# Side chain by side chain: a minibinder against a monosaccharide porin

The target was a monosaccharide porin, or possibly one domain of it: MKKSIIATTVAAALSLSANAYSAELLNKDGTILNVYGNLQFAYWNVQAADGDNGSDSRGQFGDNGSTIGFSGEHSLNDSLTAYFKYEFESDADEIKTGNGIDTGDQAYFGIKGRYGDGRVGSWDALIDDWIQDPASNYEFFDVSDSNSAIQGTNGFNTQGTTSTDREGDKFQYLSPDYKGLRLAAGFQLKGNDEDENIGNSDKAAFFGGAEYTLGAVKIAFVYDSLDNYDGDVTGRQFLDVNGNVAGSFDAGDQFGLTMQYKPTDDLRLAFKIEQYNSGDTNFVADEARYALSARYHYGPGDVYGTYQFVDVDNTQFSSAAGVSNNDDETFNEVVLGTTYDLTPSLYTFVEAAYFDREDDLGDGVAVGAAYLF

The starting design was a 65-residue minibinder: MKVLSLKIYPLKDAPHLYAVEYITDKGETEYVLVPRVLVQKPLKGMGRKKANKAMAKIVEKAFNK

The two are predicted to dock like this:
């Protein structure tokens, strides 16, 4: 699943009658309704993990996250506004043979006002928004994330994708801006998808963070307890270091820190630290990630890139598990890219990535285009 | 249960784990995650066919009791 920064294009869909079109989009009675989205296509050559199926890495053309969504607001009074977003995706390259319109990344509603913003539903995790995305949120490639190891499912395929839902079943409060400071706190409940993943848990995961803006500098910190992933290992998705089926799992926790600097309107620099602290070193190791990124607007587009260093701390595996050689593993990751705007609504991109994995896994290039509406 | 064929894959987003995909004598395709140290140490120095057979025995032992 690729995320894109959805251009928040307000598209007025008017219906002056009760039929197929809505007129409420024009602030009628304090109500705003928008339709937005994009069509994205890409051609890529990416080294896949599935070499034994007789496949080689070859060029592929496909959908790159085509999306249609709805958003709206309704004024409740001078101080409070209700709002929602409801987003869908489709495989636009083969729409007739695909699954049609499917679930998207965002489905939520909330209430905002002078005392803050309360929201419930599905959207990007706080650590994604405040820590990971500032350092890598590009058109096709991203550097690796700190929490991927705990999100395995029965749907975990040979290409390393998962169906775990870090985005669903959430409640969040976001404070007002006070002298550049914003606070976030929330929790994620265990949903049905988590029951199919690592194990059962009745626990909610707490997450929260602080974001501080001072002039051209923004600093953010996020913590996530990951407790909704604790429990019995249902479906026997893990072997321990001794080759035995696990009986229970403690996911641990994670945190991140970012610093962003905009010395000009055209240049953004970012630095990221992520730390995953394993709760069960029989299955997963501690992981640290450090990234530096830059994005420069050169006129008709941007040029950007990220370098990330990944450190997997295998030295903490339990000696009771009988493993005697737990060397650290390190990886260097690079993503580079550029965009070019053909019109305000249509742009192209080229990206390349290197992940420093066995068999060049994940390395590749992509070229694509997006039409925003 | 008996493992008829098996593949071992590294993971880009979880560099300390391997995915093991295997096909059972019932014709089912199954998946399990294993620590890299379970693959790297016990199977190091084997050819790919020998490594796959060794892992198949580990999987059979784990899921047959």

The site consisted mostly of target loops. Binder strand 3 paired with the backbone of target Q237 and L239, while the loop between binder strands 1 and 2 reached target F156, E287, F331 and L361. Binder strand 1 lay by target A49 and D52, helix 1 met target V241 and E329, and helix 2 touched target L239 and V245.

All structures and binding outcomes here were computed by a predictive model, not measured. Each mutant was compared with the parent, meaning the best design up to that point.

## The binder loop and strand 3

According to the prediction, H16→S made the binder far better at holding the target. In the binder loop, histidine had rested against target A149 and V284 and hydrogen-bonded to E287. Serine bonded to the backbone of target A285 and touched F317, while binder K7 gained a salt bridge to target D52. A small polar side chain probably let the loop sit closer to the target backbone. This mutant became the parent.

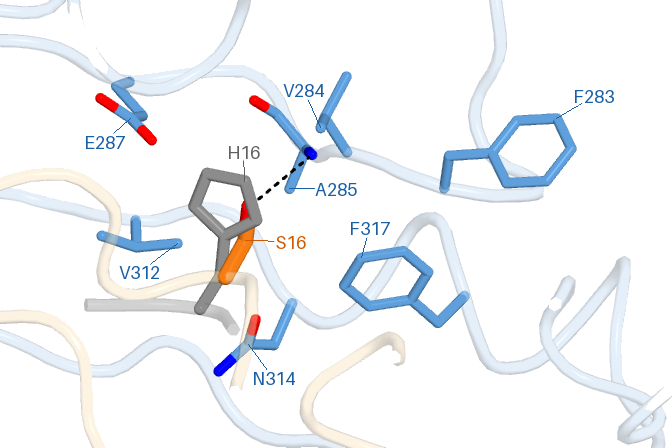
H16→S beside target A285, E287 and F317, with the old side chain gray, the new one orange and target residues blue. Throughout, dashed lines are the polar contacts of just the one model drawn; some don't hold up in repeat predictions, and the text doesn't count them.

The computed verdict on D13→N + P35→W was sharply reduced binding. Loop residue D13 had touched target S144, and P35 in strand 3 had nestled among target L239, D240, V241 and F283. The mutant could not be placed reliably. Tryptophan may have been too large for that space, though the lost charge at position 13 could also have mattered.

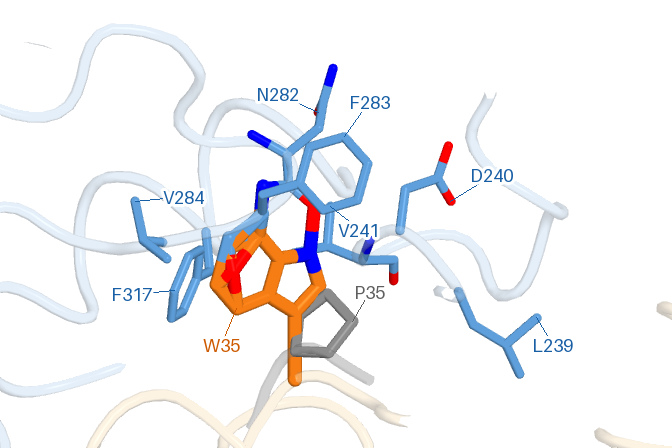
P35→W among target L239, D240, V241 and F283.

Against the parent, the predicted outcome for P15→D + E30→W was a large loss. Loop residue P15 had lain against target E287, V312 and F331, whereas E30 in strand 3 had no consistent partner. No dependable complex emerged, so repulsion between the new aspartate and target E287 was only a plausible explanation.

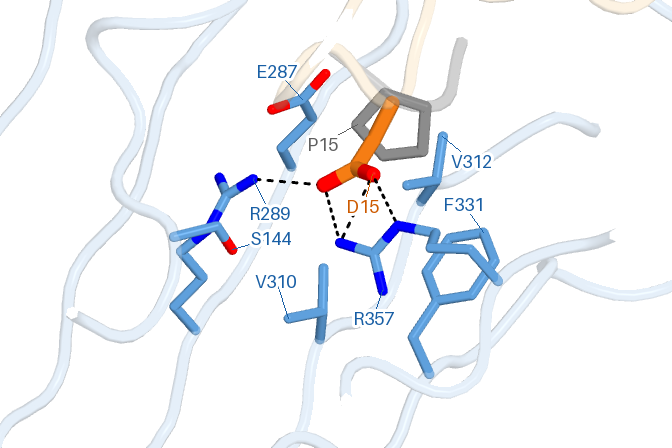
P15→D near target E287, V312 and F331.

The mutant A14→S + L33→A lost predicted affinity. In the loop, A14 had rested on target S148, which serine only grazed. In strand 3, alanine kept the backbone hydrogen bonds to target Q237 and L239 and the contact with F238, but traded G152 and T153 for F156. It probably filled this space less well than leucine, although either mutation could have been responsible.

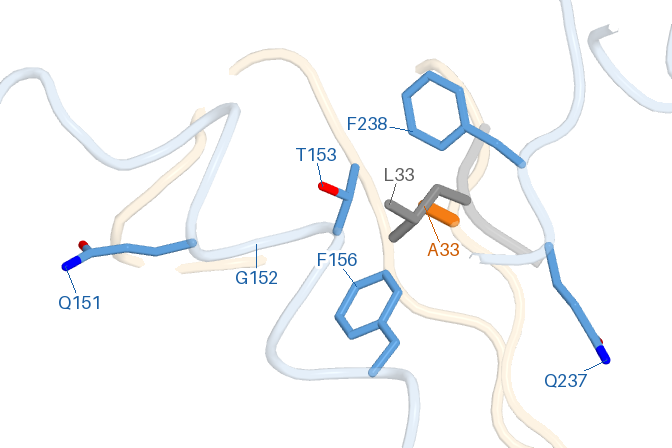
L33→A beside target G152, T153, F156 and F238.

## Helix 2 and the binder loop

A62→L left the modelled hold on the target far looser. The alanine in helix 2 had touched target L239, and the mutant had no trustworthy bound arrangement. A larger hydrophobic side chain helps only where there is room, and target L239, already flanked by binder strand 3 and F63, may have offered little.

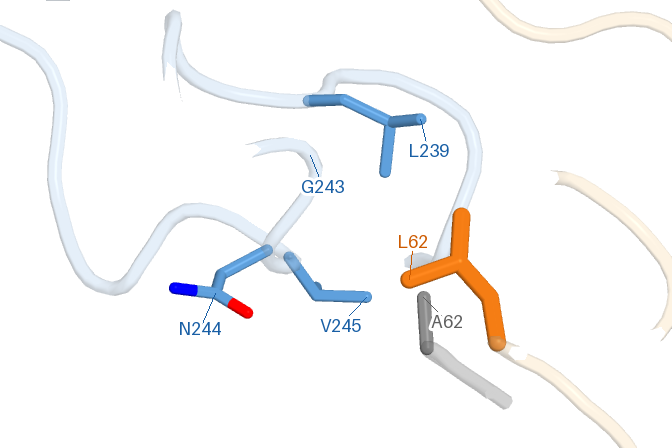
A62→L near target L239, G243 and V245.

Introducing S16→V + A62→M brought a steep decline in predicted binding. The mutant's placement was too uncertain to assign contacts. Valine lacked the hydroxyl that suited S16 to the backbone of target A285, and methionine again added bulk by target L239, so either could have contributed.

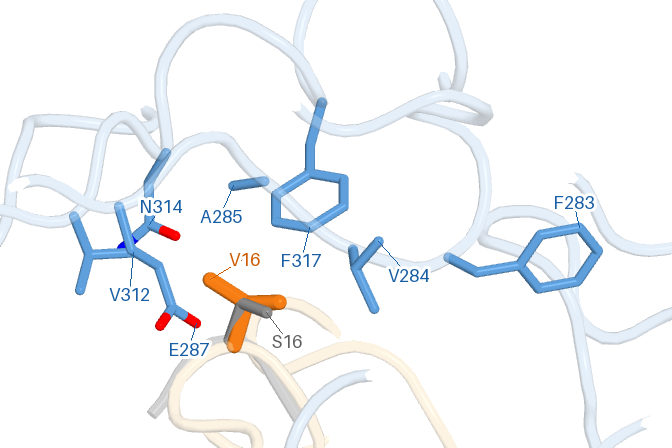
S16→V near target A285 and F317, with the mutant laid onto the parent's pose.

## Across the binder's sheet

The prediction was that A19→L + Y31→Q made the binder better at holding the target. In strand 2, leucine kept alanine's contact with target F156, presumably covering more of the ring. In strand 3, tyrosine had leaned on target T153, whereas glutamine only brushed Q237. Neither mutation was tested alone, and both passed into the new parent.

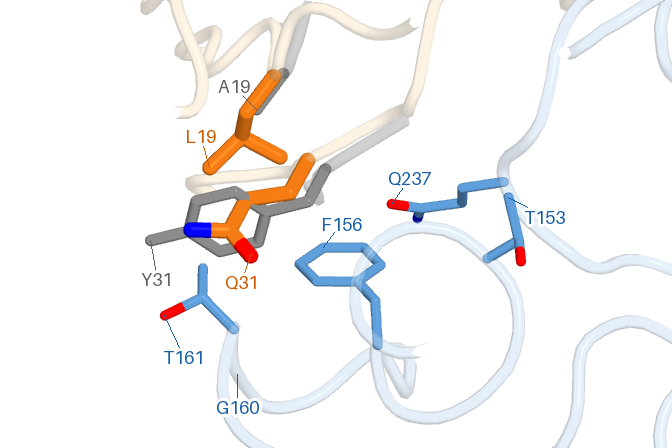
A19→L + Y31→Q around target T153, F156 and Q237.

For L19→Q + L33→P, the modelled verdict was greatly reduced binding. Glutamine left target F156 and scarcely reached N157. Proline still touched target F156 and F238, but lost G152, T153 and the backbone hydrogen bond to Q237. Proline has no amide hydrogen to donate, so weaker strand pairing probably compounded the lost hydrophobic contact at position 19.

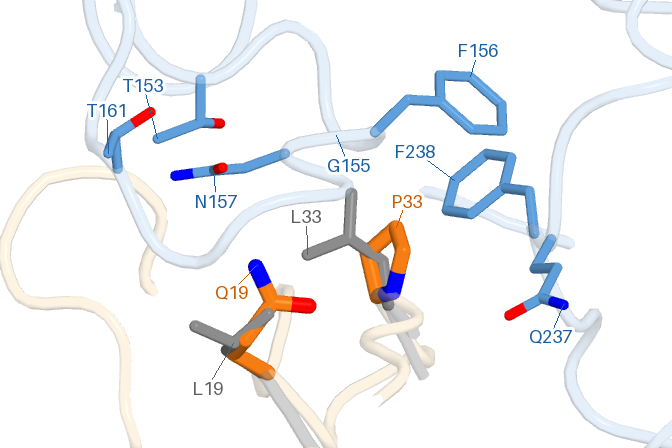
L19→Q + L33→P around target F156, N157, Q237 and F238.

The computed outcome for Y9→R + L33→M was a loss relative to the parent. Arginine in strand 1 touched target A49, as tyrosine had. Methionine preserved the strand pairing and most of leucine's contacts, but not target T153, and binder K7 lost its salt bridge to target D52. These modest shifts did not reveal which mutation mattered.

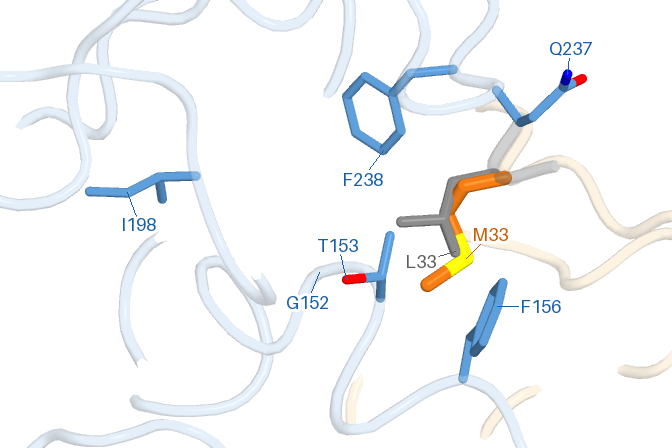
L33→M among target G152, T153, F156 and F238.

Predicted affinity fell with Q31→Y + L33→A. The restored tyrosine only skimmed target T153 and Q237. Alanine kept the backbone bonds and target F238, but gave up G152, T153 and F156. This echoed the earlier mutant containing L33→A, again with another mutation clouding the cause.

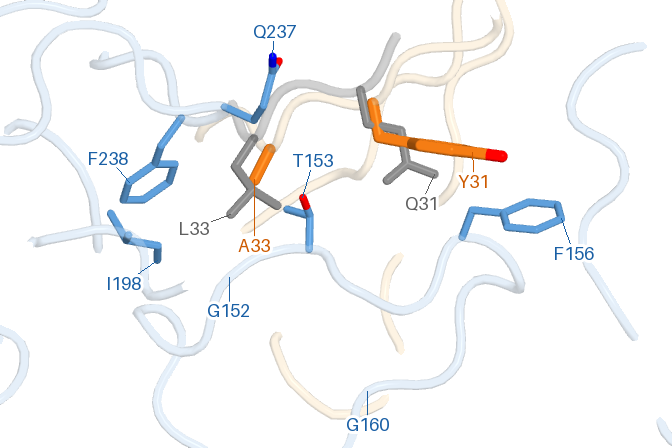
Q31→Y + L33→A beside target T153, F156, Q237 and F238.

V32→N left the predicted grip much looser than the parent's. Valine in strand 3 had lain across target Q237, F238 and L239. Asparagine exchanged that packing for a hydrogen bond to the backbone of target R236, and binder S16 lost its bond to target A285. The new polar contact apparently could not replace a hydrophobic, β-branched residue well suited to a strand.

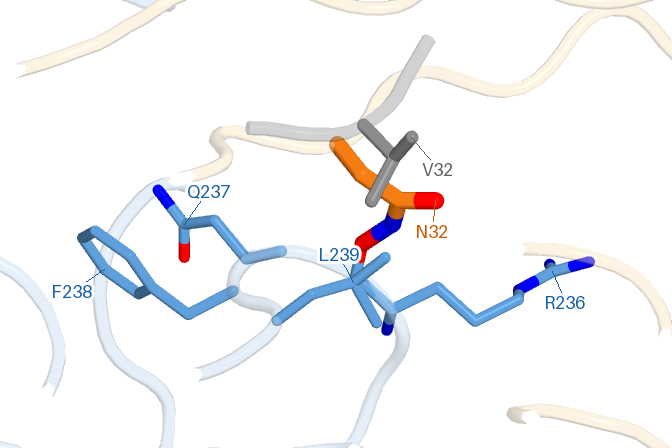
V32→N alongside target R236, Q237, F238 and L239.

## The loop, strand 3 and the start of helix 1

Introducing K12→M + S16→R produced a large decline in computed binding. In the loop, methionine retained target F355 and G362 but lost lysine's contacts with R357 and L361, including a backbone hydrogen bond to R357. Arginine formed a salt bridge with target E287, yet the bond to A285 vanished and binder P15 came away from target E287 and V312. The pair may have unseated the loop despite the attractive charge pairing.

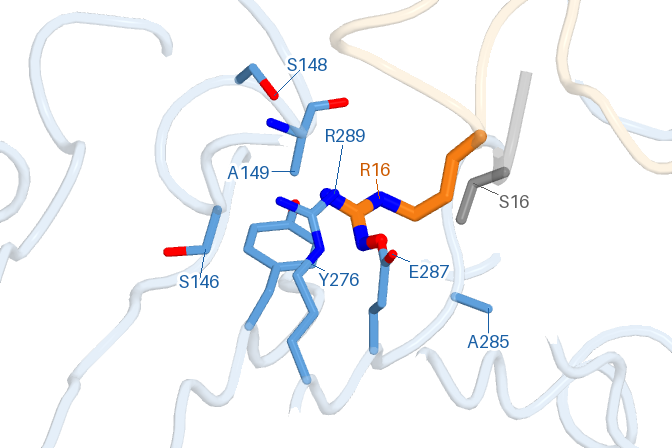
S16→R among target A149, Y276, A285 and E287.

As modelled, V34→L + R36→F made the binder far worse at holding the target. Leucine in strand 3 kept valine's contact with target L239. In helix 1, phenylalanine touched target N314 and E329 but could not reproduce arginine's salt bridge to E329, and binder Q40 lost its hydrogen bond there too. Leaving that carboxylate without these partners was a likely cost, though V34→L may have added to it.

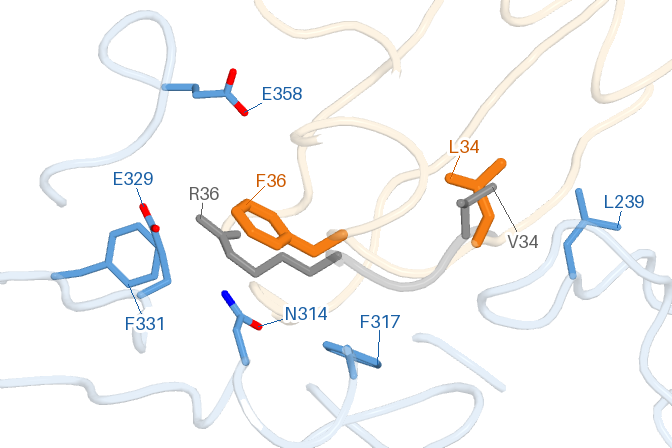
V34→L + R36→F near target L239, N314 and E329.

The predicted verdict on L33→T was reduced binding. Threonine maintained the backbone pairing and the contacts with target T153 and F238, but lost G152 and F156. This mutant isolated position 33, suggesting that leucine's longer, nonpolar side chain contributed something beyond strand pairing.

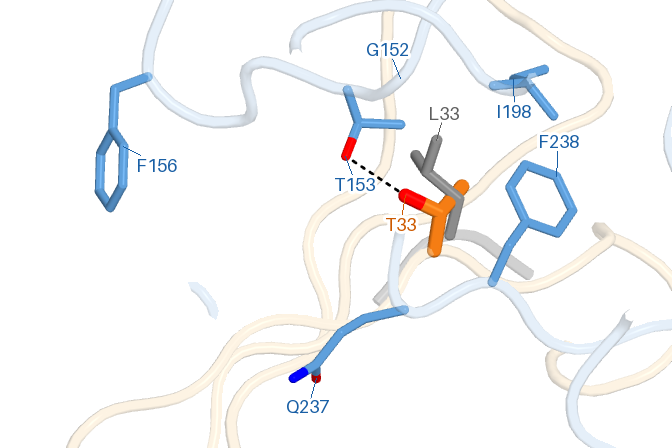
L33→T beside target G152, T153, F156 and F238.

Compared with the parent, P10→F + L11→Q came out as a loss in modelled binding. Phenylalanine touched target E358 and L361, as proline had. Glutamine reached target F156, whereas leucine had only grazed L361. However, binder K12 lost target L361, S16 its bond to target A285, and K7 its salt bridge. Removing a rigid proline may have altered the loop's shape.

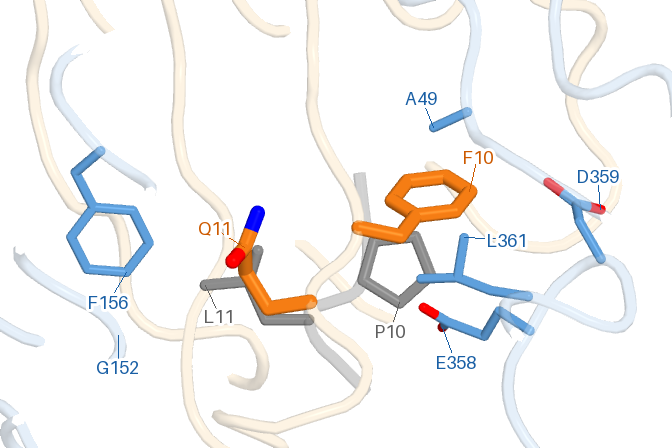
P10→F + L11→Q around target F156, E358 and L361.

## Helix 1 and strand 1

The mutant L6→A + P42→K gained predicted affinity. Position 6 in strand 1 had no lasting target contact before or after. In helix 1, lysine reached target N242 where proline had had no partner, and binder K41 gained hydrogen bonds to target N242 and the A321 backbone, although bonds to target E287 and E329 from binder S16 and Q40 lapsed. Removing proline may have let the helix settle more favorably, but the mutations were not separated. Both were carried forward.

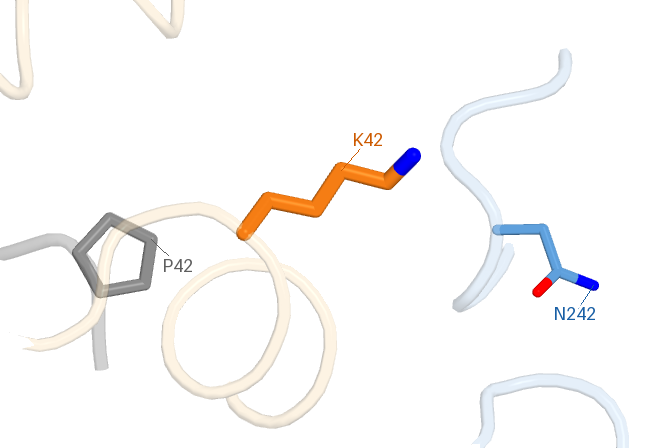
P42→K beside target N242, with the earlier binder laid onto the mutant's pose.

K7→R + L11→A left the computed hold looser than that of the new parent. Arginine in strand 1 preserved lysine's contact with target G51 and salt bridge to D52. In the loop, alanine touched target F156, as leucine did in this parent, while binder Y9 lost target T158. The contacts did not clearly explain the decline.

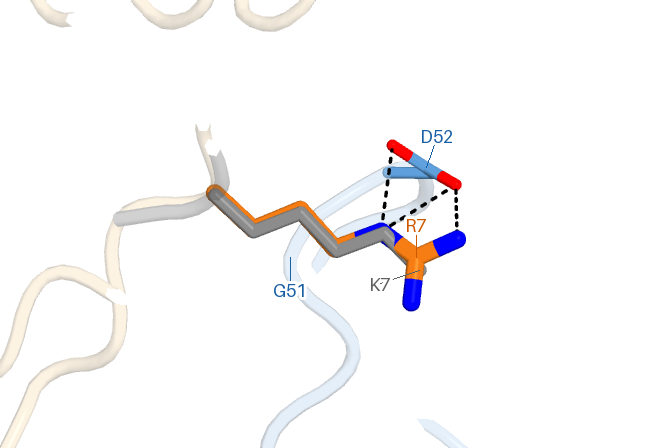
K7→R next to target G51 and D52.

## The whole interface

The best design carried L6→A + H16→S + A19→L + Y31→Q + P42→K. It was predicted to bind far better than the start, with a confidently modelled interface.

Its sequence was: MKVLSAKIYPLKDAPSLYLVEYITDKGETEQVLVPRVLVQKKLKGMGRKKANKAMAKIVEKAFNK

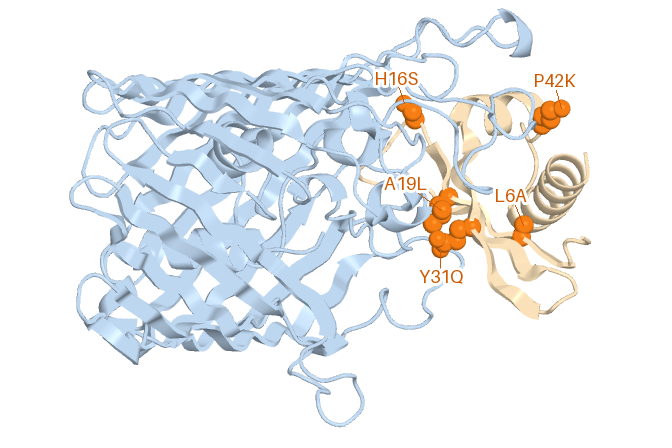
The final complex, with the target pale blue, the binder pale orange and side chains that differ from the start as orange spheres.

The predictions favored a binder strand paired with target Q237 and L239, carrying hydrophobic V32 and L33 against target F238 and its surroundings. They also favored a small hydrogen-bonding side chain at binder position 16, by the target A285 backbone, and alanine over larger residues at position 62. Single mutations supported each of these side-chain choices.

Paired mutations gave less certain support to binder L19 near target T153 and F156, K12 by target R357, a positive R36 opposite target E329, and K42 near target N242. They also argued for keeping the binder's prolines at positions 10, 15 and 35. The changes to avoid, on these predictions, were a polar replacement for V32, a shorter residue or proline at 33, bulk at 16, 35 or 62, an acid facing target E287, and loss of the charge at 36.